# Side-chain swaps in an antibody Fv against an Enterococcus faecium response regulator

Target, a response regulator transcription factor (possibly a single domain of it): MSGLRSGAEDYITKPFDLEELLARVEVVLRRNGKSSSNKLLKWKYIEINEKTRAVTARNQAVSLTPKEYELLLYLIRNKAIILPREKIYQKIWGREEEPNSRTLDLHIQRIRNKLQLGQDLRTIYGVCYLLEG

Starting Fv: VH: EVQLQESGPSLVKPSQTLSLTCSVTGDSVSKQPWSWIRKFPGNKLEYMGYIDEDGITQYHPSLKSRISITRDTSKNQHYLQLSSVTTEDTATYYCANFALEYWGEGTLVTVSA VL: DIVLTQSPATLSVTPGDSVSLSCRASQSVQYDLHWYQQKSHESPRLLIKYANRLESGIPSRFSGSGSGTDFTLSINSVETEDFGMYFCQQSLNFPHTFGGGTKLEIK

Co-folded model of the target and the binder:
Amino acid sequence: MSGLRSGAEDYITKPFDLEELLARVEVVLRRNGKSSSNKLLKWKYIEINEKTRAVTARNQAVSLTPKEYELLLYLIRNKAIILPREKIYQKIWGREEEPNSRTLDLHIQRIRNKLQLGQDLRTIYGVCYLLEG
Amino acid sequence: EVQLQESGPSLVKPSQTLSLTCSVTGDSVSKQPWSWIRKFPGNKLEYMGYIDEDGITQYHPSLKSRISITRDTSKNQHYLQLSSVTTEDTATYYCANFALEYWGEGTLVTVSA
Amino acid sequence: DIVLTQSPATLSVTPGDSVSLSCRASQSVQYDLHWYQQKSHESPRLLIKYANRLESGIPSRFSGSGSGTDFTLSINSVETEDFGMYFCQQSLNFPHTFGGGTKLEIK
Repeated sequence: MSGLRSGAEDYITKPFDLEELLARVEVVLRRNGKSSSNKLLKWKYIEINEKTRAVTARNQAVSLTPKEYELLLYLIRNKAIILPREKIYQKIWGREEEPNSRTLDLHIQRIRNKLQLGQDLRTIYGVCYLLEG
Repeated sequence: EVQLQESGPSLVKPSQTLSLTCSVTGDSVSKQPWSWIRKFPGNKLEYMGYIDEDGITQYHPSLKSRISITRDTSKNQHYLQLSSVTTEDTATYYCANFALEYWGEGTLVTVSA
Repeated sequence: DIVLTQSPATLSVTPGDSVSLSCRASQSVQYDLHWYQQKSHESPRLLIKYANRLESGIPSRFSGSGSGTDFTLSINSVETEDFGMYFCQQSLNFPHTFGGGTKLEIK
């Protein structure tokens, strides 16, 4: 970890006071930690704590698998945007979807049911998905 | 080309466990979800459940207490177990992928005393 | 569970006729409605996926239309090989459900 003293000029003129550097880093981490501990993502009736990965729907805790969580997070971050299935699959699974696989459709169905998304999560033209805004 | 083949007994006694195997060729059991479907006398089809690529299952609510779908990725097979069968479980059983694009030949299982 | 109601239950036609088969859902399934053909002693075969997308290898005389709750499978100029059972199936909600079927038979 390089020195993170106040100001670039300060850093250049002081070789390294390790104790002071660690104190400044600690202050920055506390401020960022405080900021990241309040990182709640909200959409209509869903809340996600991105630090703990806790998900609630209509004030009820919902248990999601890792793939379901990542899929939900991606959809919420792209709300009101029509997403092609290929793009979603590549993002969540990190590879091209097998030609006849419907793994994405399965996970969409699961989160729709578990989070009671109903018609808010739409299949568009049989090849895209849209989370309503 | 993906091919699916069911195997198992054609006759099972009431209260026993029905066990079927689906052998998959041309695709990997670990790469997509796989399903079991049954067709009753009278042409009624029922989607029994699936196992996904991570081994996670979902079952028809009416079967939840009696059904188990499992897989063996090294043999490229997936399996159906249905416990405590009755004559109402008499049906032709099919394995298929989740999306029902590839179906096995089907195997008639009769539950009879 | 989403109920799919197919009509008519039986459709008697002469080869060369054009026909339409209906599937109605008890609630919207959006476009997540698929059509299967099952001939005697055969496994079901996927014809149409997502309401209107023709599966590879299926003759172009088959087509699908509709969305939401009302869906139609059309066969333009029925051939003798087309006689058998036709099922619709929804995949929007688990459990996936099938219609009761339409039997297409020779007049």

The site spans a target helix bearing R102, T103, D105, L106, Q109, R110, R112 and N113, and a neighbouring stretch of strands and loops from G118 to Y129. The heavy chain meets the helix around R102, L106 and R110, while the light chain reaches from Q109 to G126.

All structures and binding outcomes here are computational predictions, not experimental measurements. Antibody residues are labelled heavy or light and numbered sequentially along each chain; unlabelled residues belong to the target. Each candidate is built on and compared with the baseline, the best design so far.

## The helix face and adjoining loops

The first candidate, heavy F98W + light S28Q + light L92F, ranks higher than the starting design. Heavy W98 stays against L106 and trades R102 for D105. Light Q28 lies against Q119 and makes a backbone hydrogen bond to it, where serine only grazed it. Light F92 keeps leucine's packing and backbone bond with R112, while light F94 leaves Q109. Larger side chains may cover the surface better, though none can be credited individually. All three swaps enter the baseline.

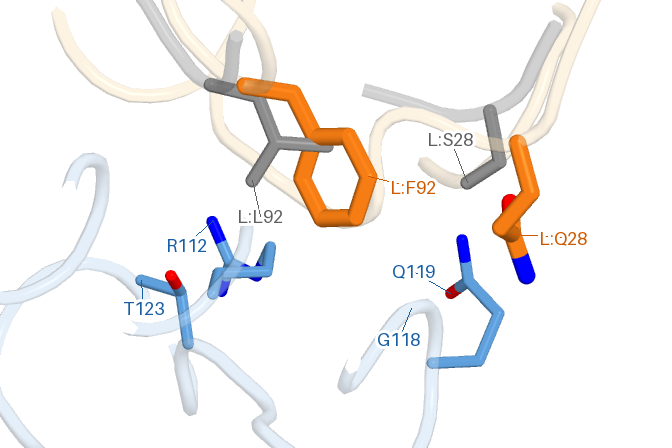
Light L92F and light S28Q beside R112, G118, Q119 and T123, with old side chains gray, new ones orange and target residues blue. Each close-up shows one of several predicted models, with close polar atoms joined by dashes; the discussion ignores those that don't recur across predictions.

Heavy D52W + light Y31L + light Y50W scores below the baseline. Heavy position 52 loses its salt bridge to R110, and heavy E53 comes away from T103. Light W50 spreads over R85, D105, T123 and G126 but gives up tyrosine's hydrogen bonds to R102 and D105, while light L31 adds T123 to its contact with Y125. The extra packing apparently cannot repay the lost polar pairings.

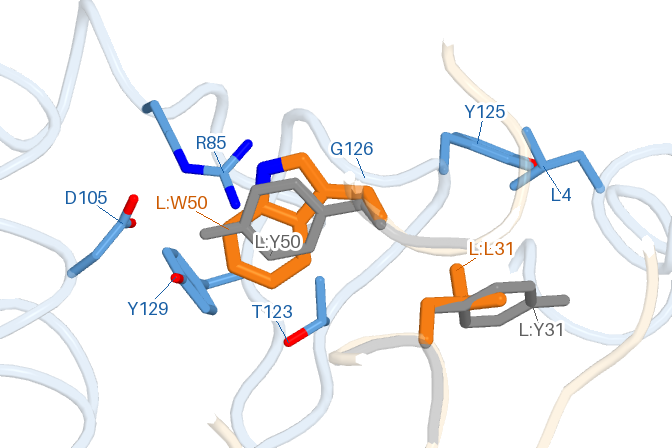
Light Y50W and light Y31L near R85, D105, T123, Y125 and G126, with the old binder overlaid on the new pose.

For heavy E53T + light D32Y + light N93I, the predicted effect is negative. Heavy T53 no longer hydrogen-bonds to T103, light Y32 shifts its hydrogen bond from T123 to R112, and light I93 remains as loosely engaged as asparagine. Light F92 also loses its backbone bond to R112. Removing two acids facing an arginine-rich site may contribute.

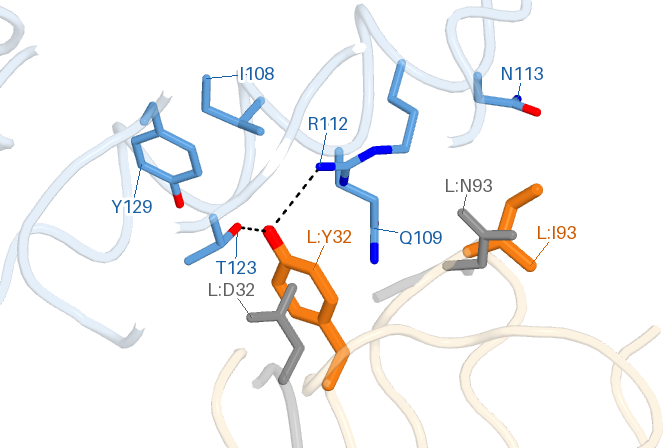
Light D32Y and light N93I near Q109, R112, N113 and T123.

Heavy W98Y + light D32E + light N93Y ranks about level with the baseline and is not kept. Heavy Y98 retains L106, exchanges D105 for R102 and hydrogen-bonds to Q109. Light E32 adds a salt bridge to R112, against which light Y93 also rests. These gains may be offset as light Y31 leaves Y125 and light Y50 loses its bond to D105.

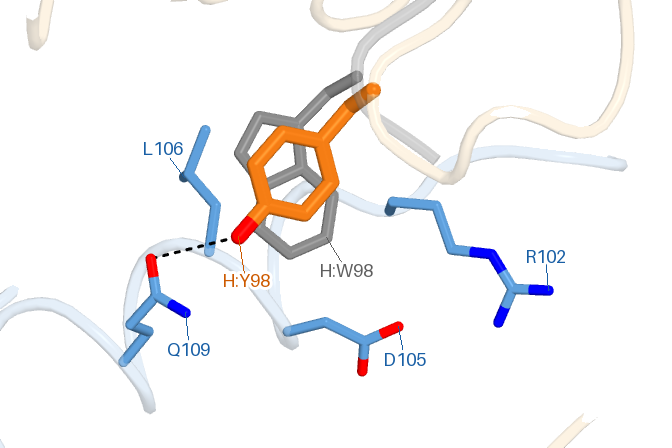
Heavy W98Y with R102, D105, L106 and Q109.

## Around R110 and Q119

With heavy D52E, the modelled interaction gets much weaker. Glutamate preserves the salt bridge to R110 and adds packing on L106 and R110, although heavy E53 stops lying against T103. The contacts hardly explain so large a drop; one inference is that the extra methylene fits poorly, so charge alone is insufficient.

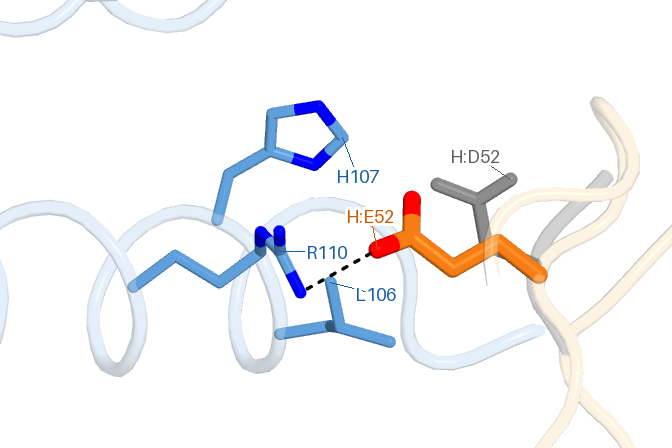
Heavy D52E with L106, H107 and R110.

Light Q30T makes little predicted difference and is set aside. Glutamine hydrogen-bonds to Q119 and the backbone of L121 and T123, whereas threonine simply rests against Q119 and R122. Those bonds appear dispensable, or else are balanced by new contacts such as a salt bridge from heavy K31 to E98.

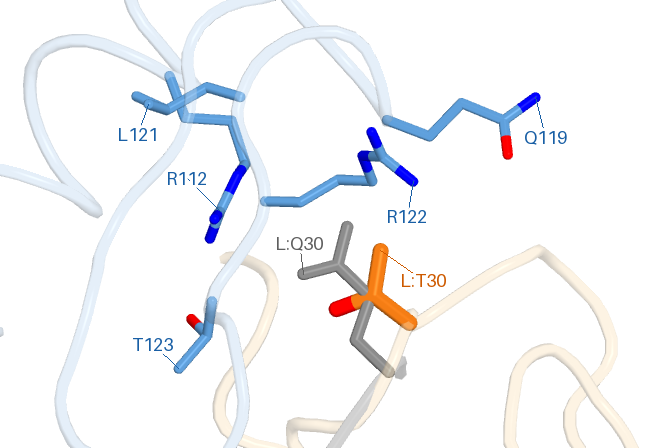
Light Q30T with Q119, L121, R122 and T123.

Heavy Y50F + heavy I56V + light F92H ranks lower. Without its hydroxyl, heavy position 50 keeps L106 but loses both its hydrogen bond and its packing with R110. Heavy V56, like isoleucine, is marginal to the interface. Light H92 stays on R112 but exchanges the backbone bond there for a hydrogen bond to Q119. A looser hold on either arginine could be responsible.

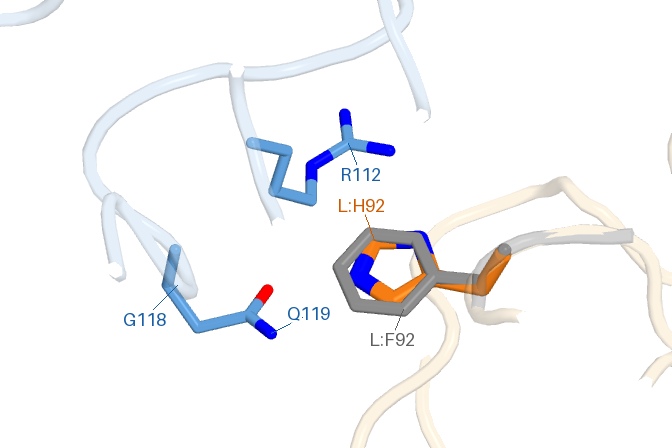
Light F92H with R112, G118 and Q119.

## The rim near T103 and the light-chain loops

Heavy E53D scores about the same as the baseline, which stands. The shorter acid still packs and hydrogen-bonds with T103, suggesting that either length serves here.

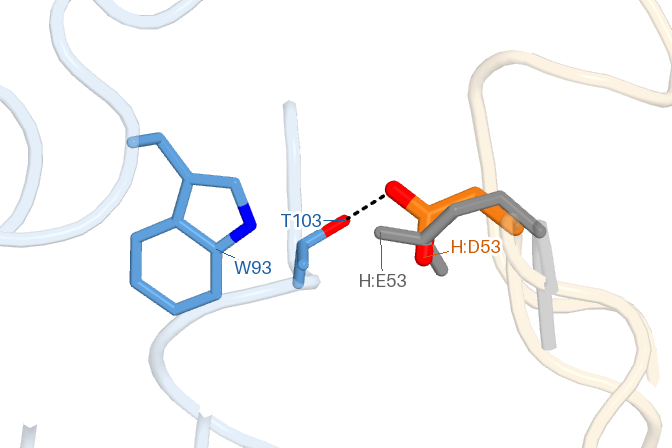
Heavy E53D with W93 and T103.

Reverting with light Q28S leaves the modelled interaction essentially unchanged, and glutamine is retained. Serine loses the packing on Q119 but keeps the backbone hydrogen bond, which needs no particular side chain. The first candidate's gain therefore probably comes from heavy W98, light F92 or both.

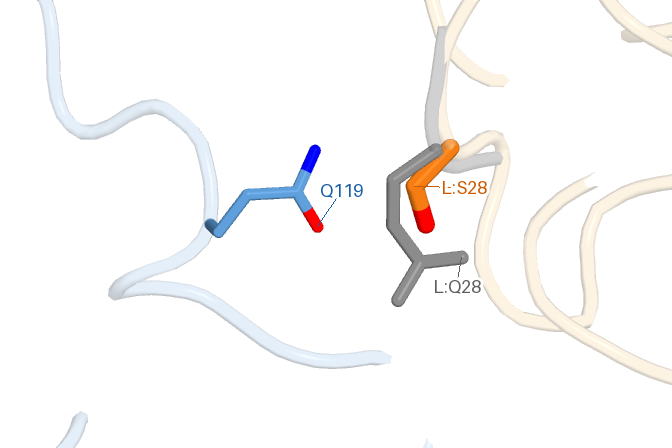
Light Q28S with Q119.

The predicted effect of heavy Q32S + heavy P33Y + light N93L is negative. Heavy S32 loses a fleeting contact with N100. Heavy Y33 keeps proline's contact with L106 and extends to T103, from which heavy E53 detaches. Light L93 settles against R112 and N113. Crowding by the tyrosine is plausible, but this candidate does not separate the swaps.

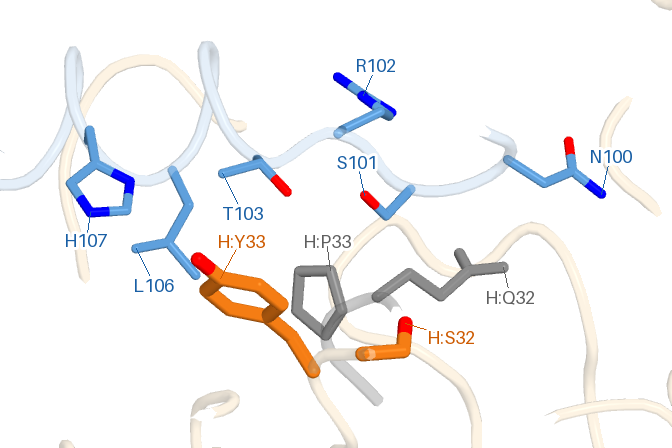
Heavy P33Y and heavy Q32S near N100, R102, T103 and L106.

Light Q30Y scores below the baseline. The ring lies against Q119 and R122 and bonds to the Q119 backbone, but glutamine's bonds to L121 and T123 disappear. Light Q28 loses its backbone bond to Q119, and light Y31 leaves Y125. Since threonine is tolerated without glutamine's bonds, bulk that disturbs the loop is the likelier cause.

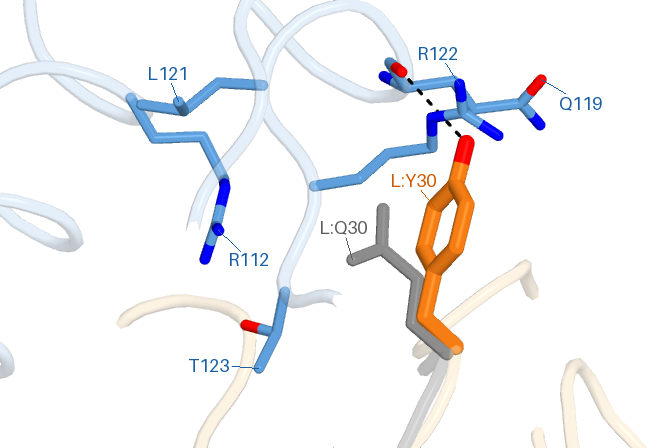
Light Q30Y with Q119, L121, R122 and T123.

Light Y50M has a roughly neutral predicted effect and is not adopted. Methionine cannot make tyrosine's hydrogen bonds to R102 and D105, but it keeps G126 and adds T123. Those bonds thus seem replaceable, which points to other causes for the decline of the candidate containing light Y50W.

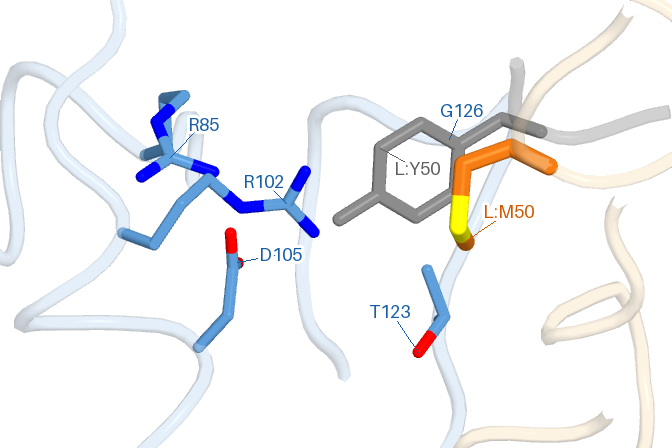
Light Y50M with R85, R102, D105, T123 and G126.

## Around Q109, R112 and L106

The modelled interaction gets weaker with light F92N. The backbone bond to R112 survives, but the packing against that arginine is lost, as are the contacts of light Q30 with Q119 and light Y31 with Y125. A broad nonpolar side chain probably suits the flat guanidinium group and aliphatic stem of R112 better than a small amide.

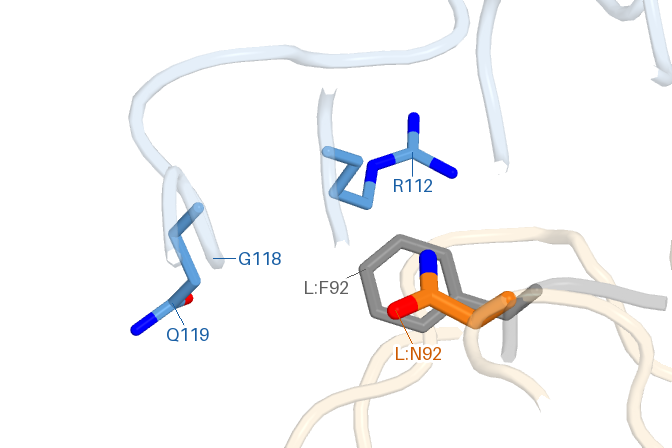
Light F92N with R112, G118 and Q119.

Light N93L on its own scores above the baseline. Asparagine only brushes Q109 and R112, whereas leucine packs against R112 and N113, plausibly covering their nonpolar portions. Heavy W98 also gains Q109 and heavy K31 pairs with E98, while light Y50 loses its bond to D105. The swap is carried forward, and it implicates heavy Q32S + heavy P33Y in the earlier decline of the candidate that shared it.

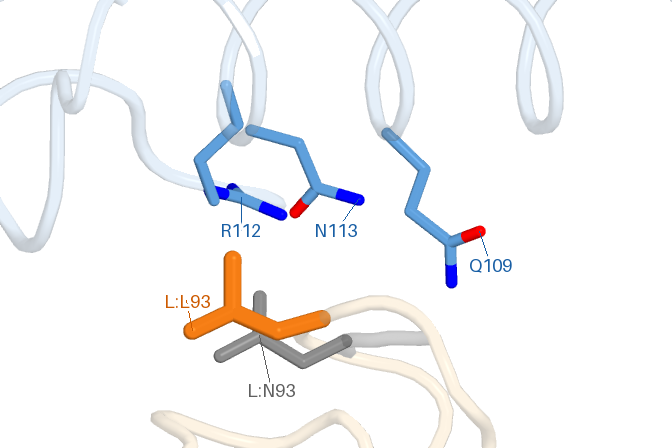
Light N93L with Q109, R112 and N113.

Heavy P33E ranks alongside the new baseline without replacing it. Proline rests on R102 and L106; glutamate keeps L106 and takes over packing and hydrogen bonding with T103 from heavy E53. One acid seems merely to substitute for another.

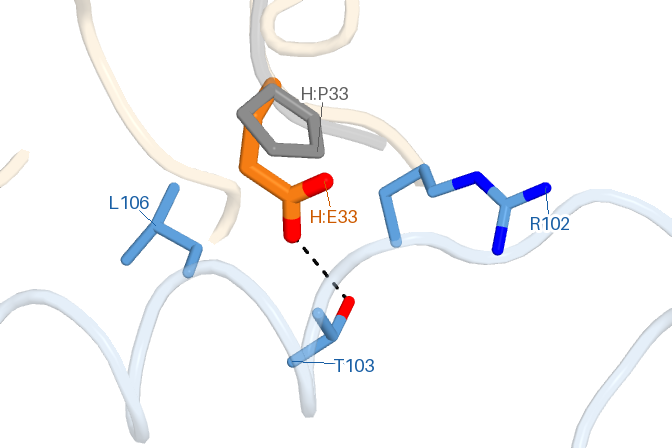
Heavy P33E with R102, T103 and L106.

Heavy D52Q ranks far lower. The neutral amide lies against L106 but forms no salt bridge, and heavy Y50 stops packing on R110. Together with the glutamate result, this suggests that aspartate's short reach matters, probably along with its charge.

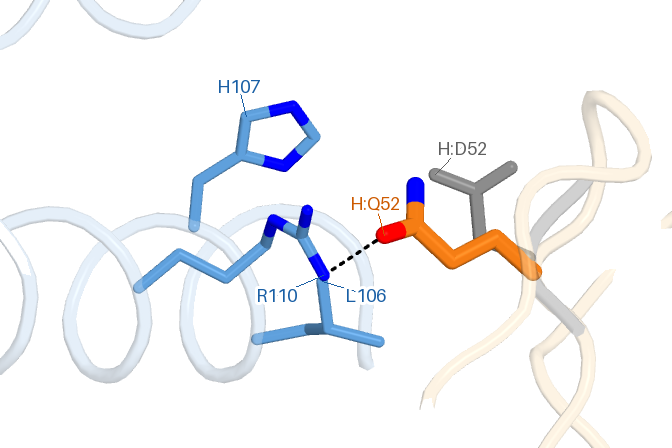
Heavy D52Q with L106, H107 and R110.

For light H96N, the predicted effect is positive, and the swap joins the baseline. Both side chains hydrogen-bond to Q109, so the direct contact does not explain the gain. The smaller amide may let the light-chain loops resettle: light Q30 gains a hydrogen bond to R112 and light F94 a backbone bond to N113. In exchange, light F92 loses its backbone bond to R112 and heavy Y50 its packing on R110.

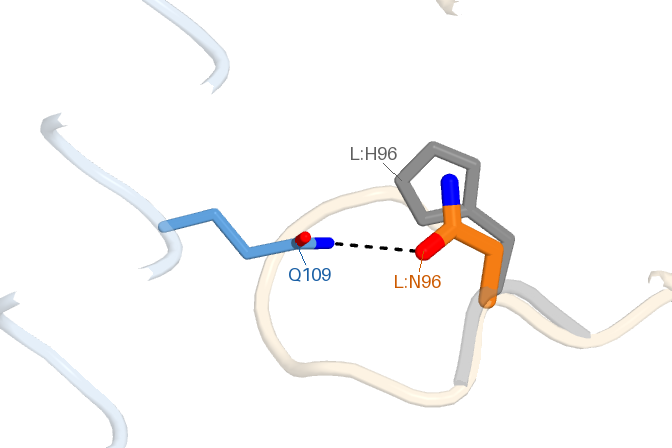
Light H96N with Q109, with the old binder overlaid on the new pose.

## The resulting interface

The best design carries heavy F98W + light S28Q + light L92F + light N93L + light H96N. It ranks far higher than the start, and its interface is predicted with confidence.

Final Fv: VH: EVQLQESGPSLVKPSQTLSLTCSVTGDSVSKQPWSWIRKFPGNKLEYMGYIDEDGITQYHPSLKSRISITRDTSKNQHYLQLSSVTTEDTATYYCANWALEYWGEGTLVTVSA VL: DIVLTQSPATLSVTPGDSVSLSCRASQQVQYDLHWYQQKSHESPRLLIKYANRLESGIPSRFSGSGSGTDFTLSINSVETEDFGMYFCQQSFLFPNTFGGGTKLEIK

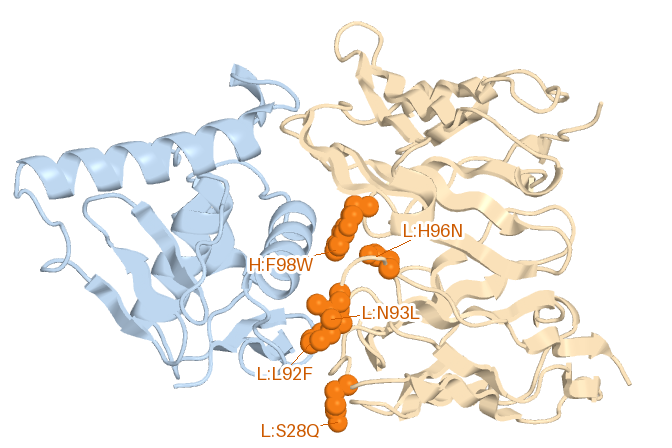
The final complex, with the target pale blue, the binder pale orange and side chains that differ from the start as orange spheres.

The predictions favor a binder that combines compact polar partners with nonpolar cover along the target helix. R110 is best served by aspartate at heavy 52, accompanied by a hydrogen bond from heavy Y50. R112 and N113 favor nonpolar packing, with phenylalanine at light 92 and leucine at light 93. Q109 favors a small hydrogen-bonding amide at light 96. An aromatic at heavy 98 covers L106, while acids at heavy 101 and light 32 pair with R102 and R112, although these roles are not tested in isolation.

The predictions allow more freedom at light 28, light 50, heavy 33 and heavy 53, and accept glutamine or threonine at light 30. They disfavor a longer side chain at heavy 52, even an acidic one, a bulky ring at light 30 and a small polar residue at light 92.